# Fitting an antibody to a bacterial acyltransferase

The surface this binder covers combines a short helix, rich in polar and charged side chains, with a hydrophobic patch formed largely by neighbouring strands and loops. It belongs to an 80-residue segment of UDP-3-O-[3-hydroxymyristoyl] glucosamine N-acyltransferase from Enterobacterales. The binder is an antibody Fv. Every structure and outcome here is a computed prediction, with no binding measurement behind it.

Target: MPSIRLADLAQQLDAELHGDGDIVITGVASMQSAQTGHITFMVNPKYREHLGLCQASAVVMTQDDLPFAKSAALVVKNPT

Starting binder: VH: EVKLQESGPSLVKPSQTLSLTCSVTGDDINNVFISWIRQFPGNRLEYMGFVITDDYAKYNPSLKSRISITRDTSKNQYYLDLNSVTTEDTAVYYCANLSLDYWGQGTTVTVSS VL: DIELTQSPATLSVTPGNSVSISCRASQSVLSKDGENYLFWYQQKSHESPRLLIKYATELVSGIPSRFSGSGSGTDFTLSINSVETEDLAVYFCQQSFKPPYTFGGGTKLEIK

Computed backbone of the complex, before any changes:
């Protein structure tokens, strides 16, 4: 199964990595359904309080979202 | 075993839209992130872009607004659309995973009158 | 964009001899974590590219040990010790340090 290191994904997205770059990413899912190995995208700031319940290995977010991160994060200018 | 397979027309006329499909078998599309790459006559390779979700794709600036990469999770397929083609878009088109360590076989597209 | 310049464009070699292929990046591909985001590919006629070397120096599992990579920052080398006839191919370097990803122009290895 194809996979990608979180650090490599950060380079691909031109993102600032916060957390362990050796985390292996195998897929993408919604914040509600994400499991270990998934990334998810947090697009709407109202979901910041849900980050503590998210099981994703990493979350793509903006700089303004970063103080709410509970996992590894990929910080991008625009998550869309 | 995951397999990537490109498909689409082998001949497209100038000014038309080139539309290609990357079919994913052996895994769910949400577990297989795809890039598109093309190879011109003379071997030069160009990274075209990638897509992660229906709302997140990034493209090589050299292709500007001509390119769209999308997906359909119900069909387990990724798509490449390239608008307003010219003979300079003649190439072999590949889909590959994001880390570029697993490639499809490629499909040859000729743009000619 | 990071430009990758490969040299030479073509090599012709007798089996058993060794070759080196150069790749020069227009800017450094060394990340803050000490990884060089420089990769080497082999492409045989009528095939898709095949990854040989990750992160400038890491040999991919299943690739023969006669292949090796070296270099850091902007200057990189792919070496093939004791070239075999099956090594007839075009070789590309590729960077994944900064979007858009780019490839070198390729080096065609011919076997005498």
């Amino acid at each position: 199964m194809p996979s990608i290191r979180l650090a490599d994904l950060a380079q691909q997205l031109d993102a600032e990595l916060h957390g362990d770059g050796d985390i292996v990413i195998t897929g993408v899912a919604s914040m509600q359904s994400a499991q270990t190995g998934h990334i998810t995208f947090m697009v709407n700031p109202k979901y910041r309080e849900h980050l503590g319940l998210c099981q994703a290995s990493a979350v793509v977010m903006t700089q303004d979202d970063l103080p709410f991160a509970k996992s590894a994060a990929l910080v991008v200018k625009n998550p869309t | 075993e995951v397999k990537l397979q490109e498909s689409g027309p082998s001949l497209v006329k100038p000014s038309q839209t080139l539309s290609l499909t990357c079919s994913v078998t052996g895994d769910d599309i949400n577990n297989v992130f795809i890039s598109w790459i093309r190879q011109f006559p003379g071997n030069r390779l160009e990274y075209m872009g990638f897509v992660i979700t229906d709302d997140y794709a990034k493209y090589n600036p050299s292709l500007k607004s001509r390119i769209s990469i999308t997906r359909d999770t119900s069909k387990n397929q990724y798509y490449l659309d390239l608008n307003s083609v010219t003979t300079e878009d003649t190439a072999v088109y590949y889909c590959a995973n994001l880390s570029l360590d697993y490639w499809g076989q490629g499909t040859t597209v000729t743009v000619s009158s | 964009d990071i430009e990758l310049t490969q040299s030479p464009a073509t090599l012709s070699v007798t089996p058993g001899n060794s070759v080196s292929i150069s790749c020069r990046a227009s800017q450094s591909v060394l990340s803050k974590d000490g990884e060089n985001y420089l990769f080497w590919y082999q492409q045989k006629s009528h095939e898709s590219p095949r990854l040989l070397i990750k992160y400038a120096t890491e040999l991919v599992s299943g690739i023969p040990s006669r292949f090796s990579g070296s270099g850091s920052g902007t200057d990189f080398t792919l070496s093939i010790n004791s070239v075999e006839t099956e090594d007839l191919a075009v070789y590309f370097c590729q960077q994944s340090f900064k979007p858009p990803y780019t490839f070198g122009g390729g080096t065609k290895l011919e076997i005498k």

Numbering runs sequentially along each chain. Binder residues are marked heavy-chain or light-chain, and unmarked residues are the target's. Each step is compared with the baseline, the best design so far.

## The helix and its flanks

Step 1. Heavy-chain Leu98 packs against Ile4 and Gln12, while heavy-chain Asp55 grazes Thr80. Do heavy-chain Leu98Phe and Asp55Asn make the binder stick better?

Prediction: No, they make binding worse, and the baseline stays. The phenylalanine adds Leu9 to its partners and the asparagine remains peripheral, but heavy-chain Asn30 stops packing on Val28. The larger ring may shift the fit, though neither mutation is tested alone.

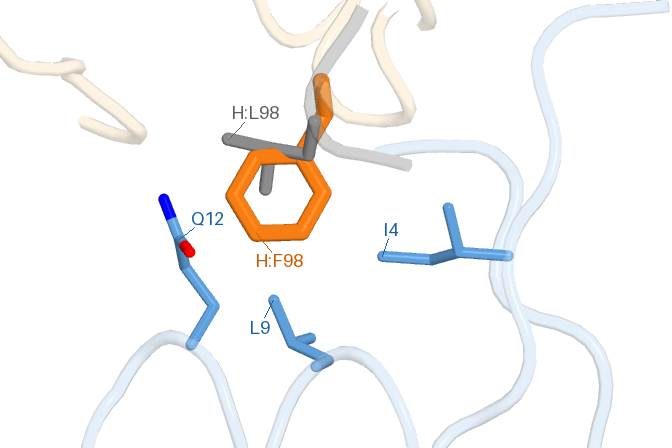
Heavy-chain Leu98Phe near Ile4, Leu9 and Gln12, with the old side chain gray, the new one orange and target residues blue. Only one of the repeated predictions is pictured each time, with dashes for its possible hydrogen bonds; only those that persist from model to model count as bonds in the text.

Step 2. Light-chain Asp33, in CDR-L1, has no steady contact with the target. Gain, loss or no change from light-chain Asp33Arg?

Prediction: A large gain, and this becomes the baseline. The arginine forms a salt bridge with Asp22 and packs on Ala7 and Gly21, despite the like charge of nearby Arg5. Light-chain Glu35, though close to Asp8, now pairs with Arg5, and light-chain Tyr37 hydrogen-bonds to Arg5 too. The benefit could come from the arginine itself or from the loop settling better without the aspartate.

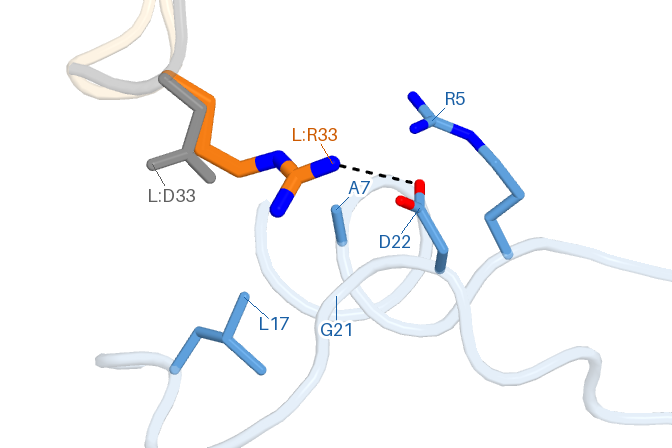
Light-chain Asp33Arg with Arg5, Ala7, Gly21 and Asp22.

Step 3. Heavy-chain Tyr56 lies against Leu13, Phe41, Pro79 and Thr80. Light-chain Tyr37 hydrogen-bonds to Arg5 and Asp8 and packs on Asp8 and Gln11. With heavy-chain Tyr56Asp and light-chain Tyr37Ser, would the complex be more or less stable?

Prediction: Less stable, so both tyrosines stay. The aspartate only brushes Thr80, and the serine keeps just a hydrogen bond to Gln11. Small polar groups probably cannot replace the surface these rings cover, but the cost cannot be divided between them.

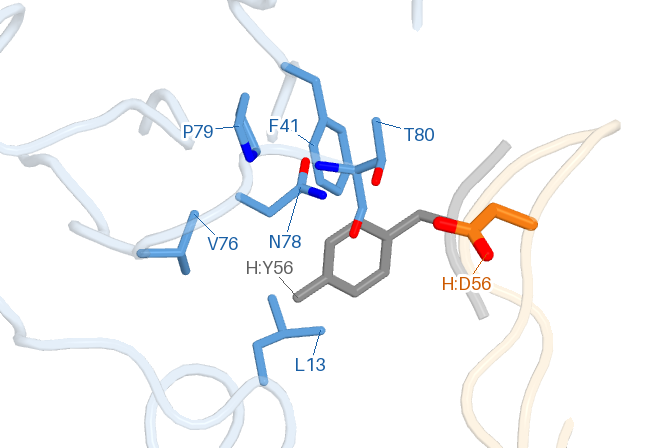
Heavy-chain Tyr56Asp with Leu13, Phe41, Pro79 and Thr80.

## The heavy-chain face

Step 4. Heavy-chain Phe33, in CDR-H1, rests on Gly27 and Val28. Does the heavy-chain Phe33Asn variant enhance binding?

Prediction: No, it reduces binding sharply and is dropped. The asparagine finds no steady partner, and heavy-chain Asn30 loses its hold on Val28. A large nonpolar side chain seems necessary to seat this loop on the target.

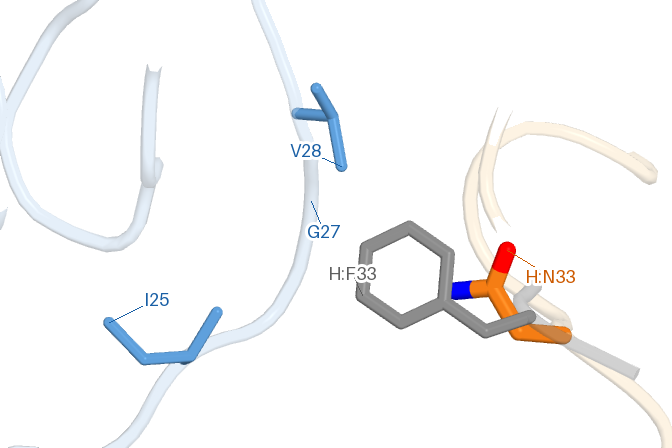
Heavy-chain Phe33Asn with Ile25, Gly27 and Val28.

Step 5. Heavy-chain Phe50, in CDR-H2, packs against Gln12 and Leu13, and heavy-chain Asp55 just reaches Thr80. Do heavy-chain Phe50Asn and Asp55Glu help the binder stick?

Prediction: No, they make binding much worse, and neither is kept. The asparagine scarcely meets Gln12 and leaves Leu13, while the glutamate stays as marginal as the aspartate. The missing ring is the likelier cause, although the mutations come as a pair.

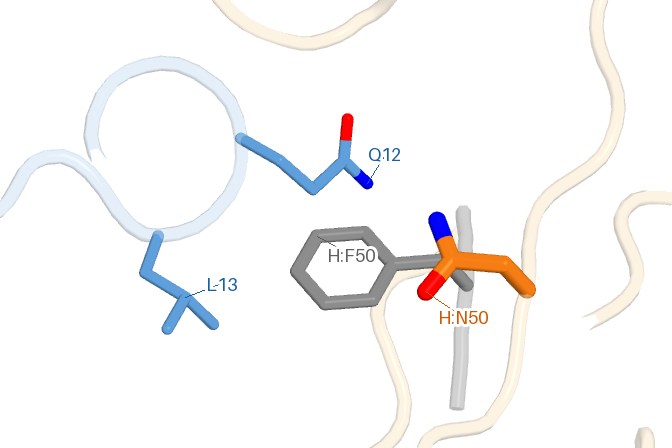
Heavy-chain Phe50Asn with Gln12 and Leu13.

Step 6. Heavy-chain Tyr50 would add a hydroxyl to the ring that covers Gln12 and Leu13. Gain, loss or no change from heavy-chain Phe50Tyr?

Prediction: Essentially no change, and the baseline stands. Tyrosine preserves the packing and adds a hydrogen bond to the Gln12 backbone. That bond may only repay the cost of taking the hydroxyl out of water.

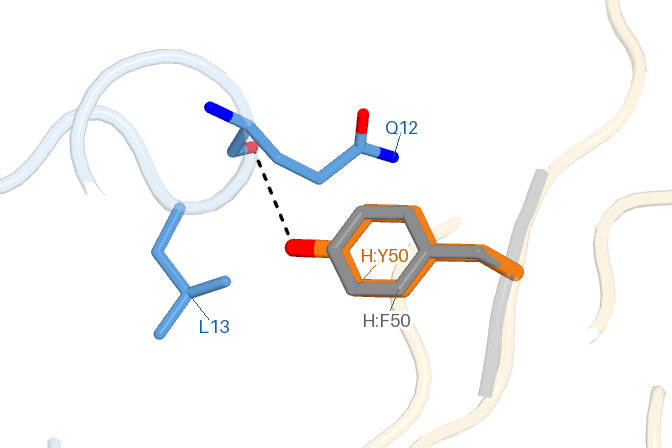
Heavy-chain Phe50Tyr with Gln12 and Leu13.

Step 7. Heavy-chain Asn30 packs on Val28, and their backbones share a hydrogen bond. Would heavy-chain Asn30Leu leave the complex more or less stable?

Prediction: About equally stable, so the mutation is not adopted. The leucine makes no lasting contact, but heavy-chain Phe33 picks up Ile4 and Ile25, and light-chain Tyr101 bonds to the Gln12 backbone. These additions may offset the loss.

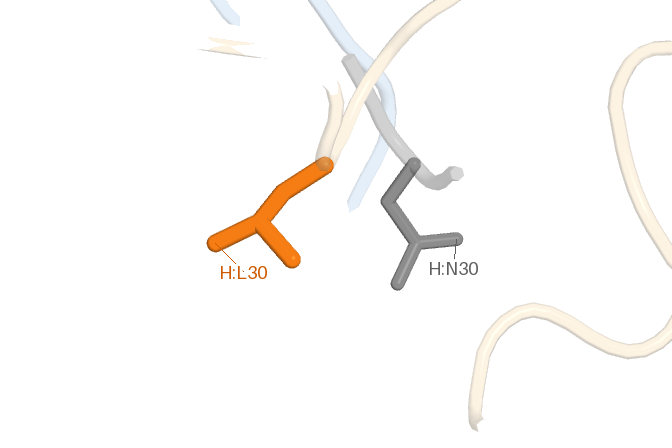
Heavy-chain Asn30Leu, with the old binder laid onto the new pose and no target residue near enough to draw.

Step 8. Heavy-chain Ser99, in CDR-H3, lightly touches Ser3 and Ile4. Does heavy-chain Ser99Gln enhance binding?

Prediction: No, binding is practically unaltered, and the serine stays. Glutamine hydrogen-bonds to the Ser3 backbone and packs on Ile4, but heavy-chain Leu98 lets go of Ile4. This looks like an exchange of contacts with no net benefit.

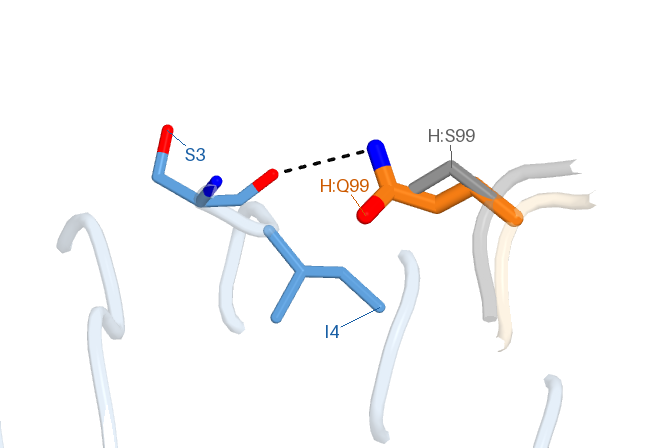
Heavy-chain Ser99Gln with Ser3 and Ile4.

## Around Gln12 and the segment's C-terminus

Step 9. In CDR-L3, light-chain Phe97 hydrogen-bonds through its backbone to Gln11, and light-chain Tyr101 bonds to and packs on Gln12. Do light-chain Phe97Leu and Tyr101Thr make the binder stick better?

Prediction: Yes, they improve binding, and both join the baseline. The new residues only skim Gln11 and Gln12, and heavy-chain Tyr47 loses its hydrogen bond to Gln12. Meanwhile heavy-chain Phe33 gains Ile4 and Ile25. Smaller side chains may let the Fv settle better, but that same added packing brings no gain in step 7, so the contacts explain little.

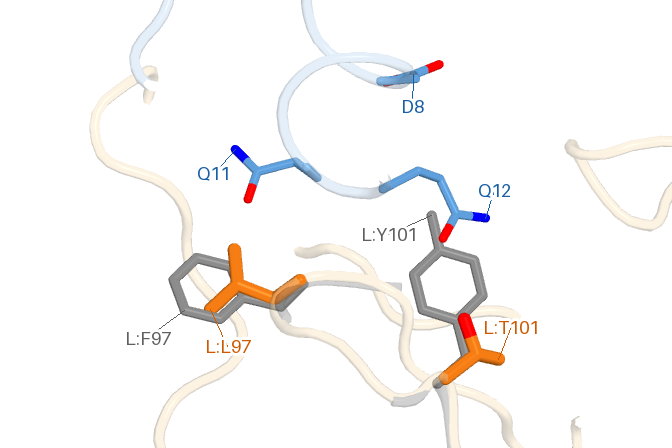
Light-chain Tyr101Thr and Phe97Leu with Asp8, Gln11 and Gln12.

Step 10. Neither heavy-chain Ile34 nor heavy-chain Lys58 touches the target steadily. Gain, loss or no change from heavy-chain Ile34Leu with Lys58Arg?

Prediction: A gain, and both are carried forward. The leucine stays out of contact, while the arginine hydrogen-bonds to the backbone of Asn78 and Thr80. Its guanidinium group is well suited to bridging backbone oxygens, a plausible explanation, though the leucine could contribute indirectly.

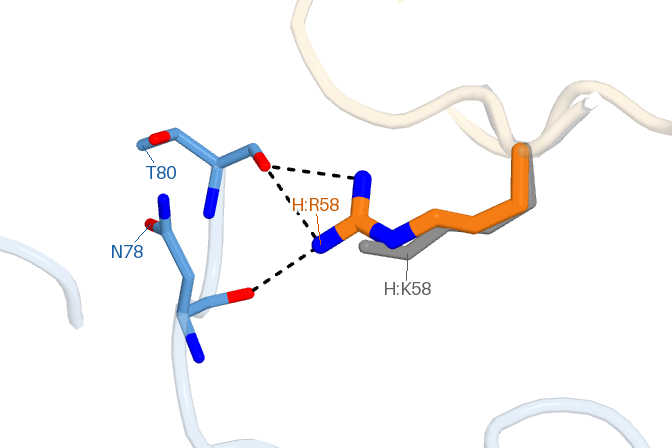
Heavy-chain Lys58Arg with Asn78 and Thr80.

## The hydrophobic patch

Step 11. Heavy-chain Phe33 now covers Ile4, Ile25, Gly27, Val28 and Ile39, and heavy-chain Ile52 meets Leu13, Val28 and Phe41. Would heavy-chain Phe33Gly with Ile52Thr give a more or less stable complex?

Prediction: Less stable, and the pair is discarded. Glycine has no steady contact, threonine only grazes Phe41, and heavy-chain Asn30 and Thr53 leave Val28. Heavy-chain Val32 picks up Ile4 and Leu9, apparently too little to replace the lost nonpolar packing.

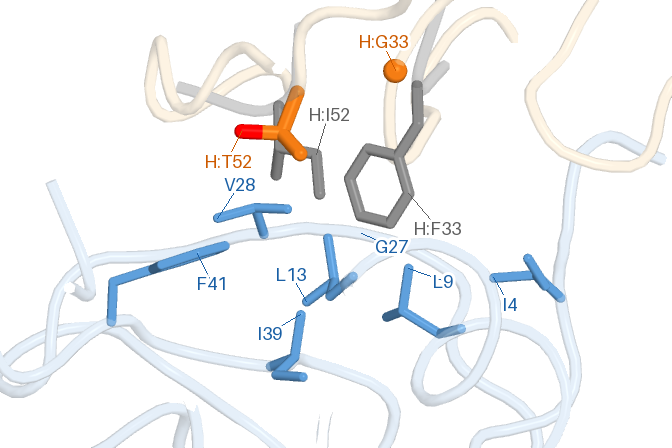
Heavy-chain Phe33Gly and Ile52Thr with Ile4, Leu13, Val28, Ile39 and Phe41.

Step 12. Heavy-chain Phe50 still lies against Gln12 and Leu13. Does the heavy-chain Phe50Thr variant enhance binding?

Prediction: No, it greatly reduces binding, so the baseline holds. Threonine makes no steady contact, heavy-chain Ile52 loses Val28, and heavy-chain Arg58 swaps Asn78 and Thr80 for the Leu13 backbone. This lone mutation suggests that the ring both covers the helix and positions its neighbours.

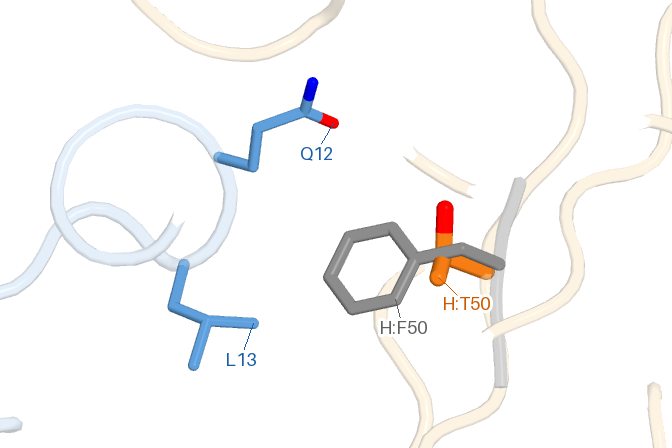
Heavy-chain Phe50Thr with Gln12 and Leu13.

Step 13. Heavy-chain Ile52 and Thr53 both pack on Val28 and Phe41, and the isoleucine also reaches Leu13. Do heavy-chain Ile52Val and Thr53Tyr tighten the binder's grip?

Prediction: No, they make binding worse and are set aside. Valine retains only Phe41, tyrosine keeps the threonine's partners, and heavy-chain Phe33 loses Ile39. Either the shorter valine or the bulkier tyrosine could be responsible.

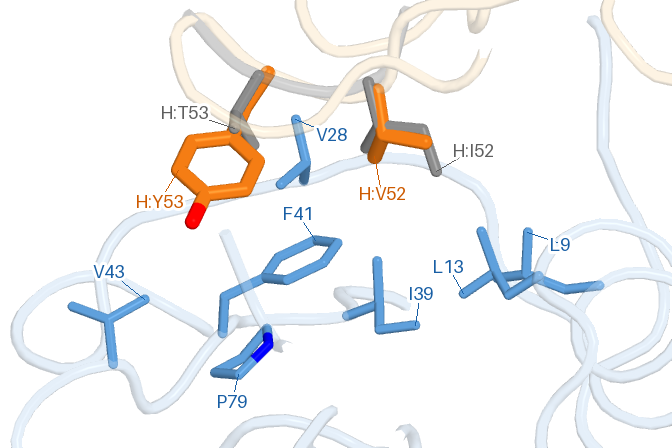
Heavy-chain Ile52Val and Thr53Tyr with Leu13, Val28, Ile39 and Phe41.

## From the charged rim across to Phe41

Step 14. Light-chain Tyr55, in CDR-L2, hydrogen-bonds to Arg5 and Asp8 and packs on the latter. Heavy-chain Asp27 brushes Met1. Gain, loss or no change from light-chain Tyr55Met with heavy-chain Asp27Gln?

Prediction: No real change, and the baseline remains. Methionine only grazes Arg5 and Asp8, and glutamine skims Met1 and Pro2. Unless the glutamine compensates, the tyrosine's bonds seem to add little, perhaps because water serves these charged residues equally well.

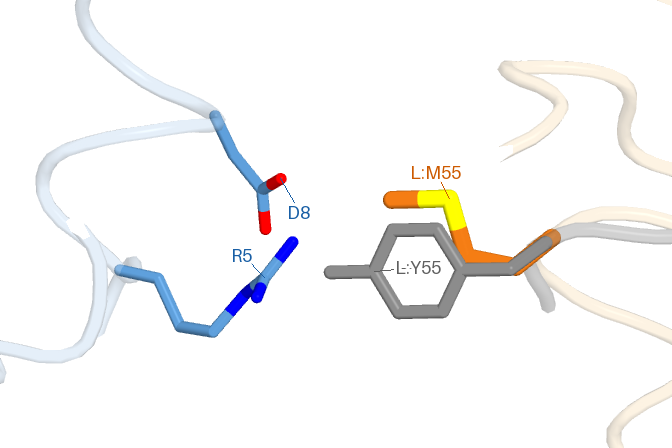
Light-chain Tyr55Met with Arg5 and Asp8.

Step 15. Heavy-chain Phe50 covers Gln12 and Leu13, while light-chain Tyr55 bonds to Arg5 and Asp8. With heavy-chain Phe50Ile and light-chain Tyr55Leu, would the complex be more or less stable?

Prediction: Far less stable, and neither mutation is retained. Isoleucine hardly reaches Gln12, leucine hardly reaches Arg5, and heavy-chain Ile52 slips off Val28. Steps 12 and 14 point to the loss of heavy-chain Phe50 as the likelier cause, which would mean hydrophobicity alone cannot replace its ring.

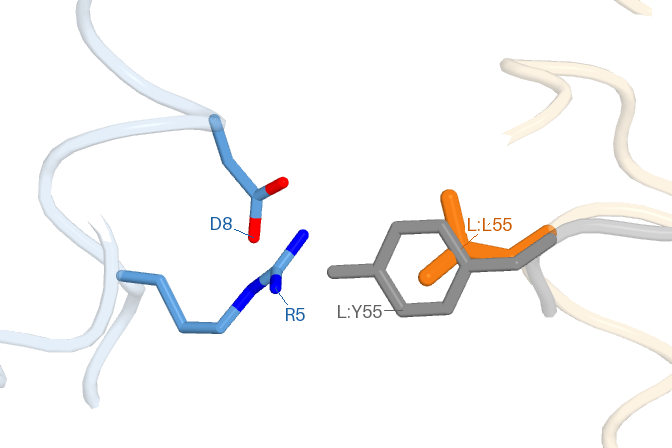
Light-chain Tyr55Leu with Arg5 and Asp8.

Step 16. Light-chain Arg33 pairs with Asp22, packs on Ala7 and Gly21 and sits near Arg5. Heavy-chain Ser99 lightly touches Ser3 and Ile4. Does light-chain Arg33Glu with heavy-chain Ser99Ala enhance binding?

Prediction: No, binding is about unaltered, and the baseline is kept. Glutamate has no steady contact, alanine behaves like the serine, and heavy-chain Tyr102 now engages Met1. That contact may compensate, or the salt bridge may matter less than it appears. Step 2 therefore cannot be credited simply to positive charge.

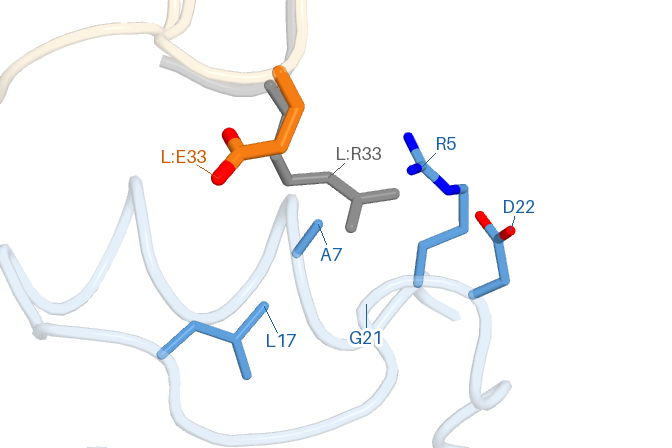
Light-chain Arg33Glu with Arg5, Ala7, Gly21 and Asp22.

Step 17. In the current baseline, light-chain Leu97 hydrogen-bonds to Gln11 through its backbone. Does light-chain Leu97Arg make the binder stick better?

Prediction: No, binding stays roughly where it was, and the leucine remains. Arginine also hydrogen-bonds to Gln11 and finds no other partner, so this position seems tolerant of quite different side chains.

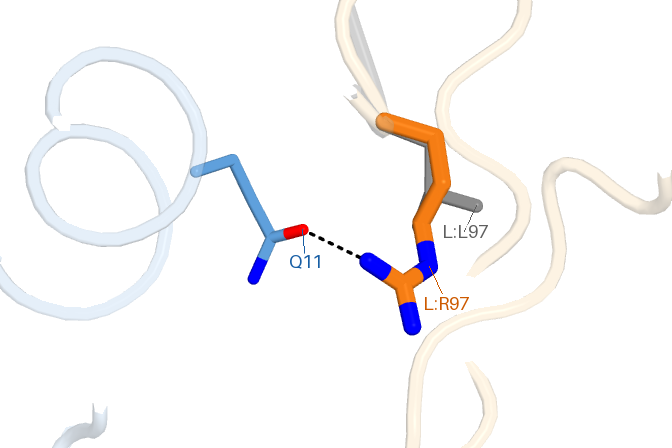
Light-chain Leu97Arg with Gln11.

Step 18. Heavy-chain Thr53 packs against Val28 and Phe41. Gain, loss or no change from heavy-chain Thr53Tyr alone?

Prediction: A loss, so the threonine stays. Tyrosine touches the same residues, and the contacts do not explain the drop. The ring may simply fit less comfortably, which could also account for step 13.

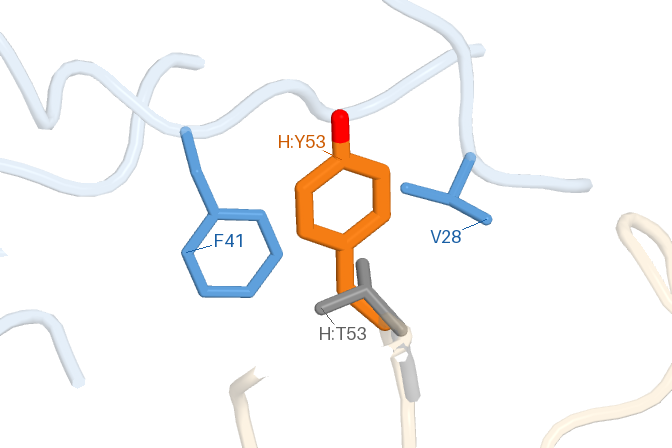
Heavy-chain Thr53Tyr with Val28 and Phe41.

## The whole interface

The best design is the baseline from step 10, carrying light-chain Asp33Arg, Phe97Leu and Tyr101Thr with heavy-chain Ile34Leu and Lys58Arg. It is predicted to bind far better than the starting binder, with a confidently modelled interface.

Final binder: VH: EVKLQESGPSLVKPSQTLSLTCSVTGDDINNVFLSWIRQFPGNRLEYMGFVITDDYARYNPSLKSRISITRDTSKNQYYLDLNSVTTEDTAVYYCANLSLDYWGQGTTVTVSS VL: DIELTQSPATLSVTPGNSVSISCRASQSVLSKRGENYLFWYQQKSHESPRLLIKYATELVSGIPSRFSGSGSGTDFTLSINSVETEDLAVYFCQQSLKPPTTFGGGTKLEIK

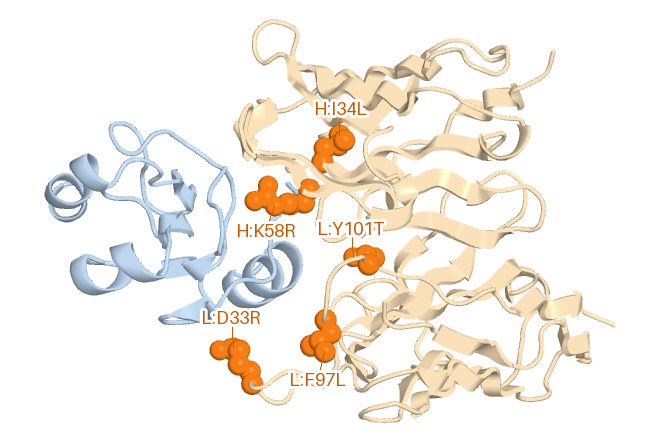
The final complex, with the target pale blue, the binder pale orange and side chains that differ from the start as orange spheres.

The predictions favor a binder that covers the target's hydrophobic surface with well-fitted side chains. The clearest needs are an aromatic ring at heavy-chain 50, phenylalanine or tyrosine, over Gln12 and Leu13, and a large nonpolar group such as heavy-chain Phe33 over Ile25, Val28 and Ile39. Around Phe41, they favor compact heavy-chain Thr53 and, on evidence from paired mutations, heavy-chain Ile52 and Tyr56. Similar evidence supports heavy-chain Leu98 at Ile4 and light-chain Tyr37 at Asp8.

At the edges, they favor arginine over aspartate at light-chain 33, although glutamate is tolerated alongside another mutation. They also favor heavy-chain Arg58, which reaches the backbone at Asn78 and Thr80, together with heavy-chain Leu34, and the smaller light-chain pair Leu97 and Thr101 beside the helix.

The changes to avoid are removing the ring at heavy-chain 33 or 50 and putting tyrosine at heavy-chain 53. An added hydrogen bond is no guarantee of progress, since those at heavy-chain 50 and 99 leave predicted binding where it was.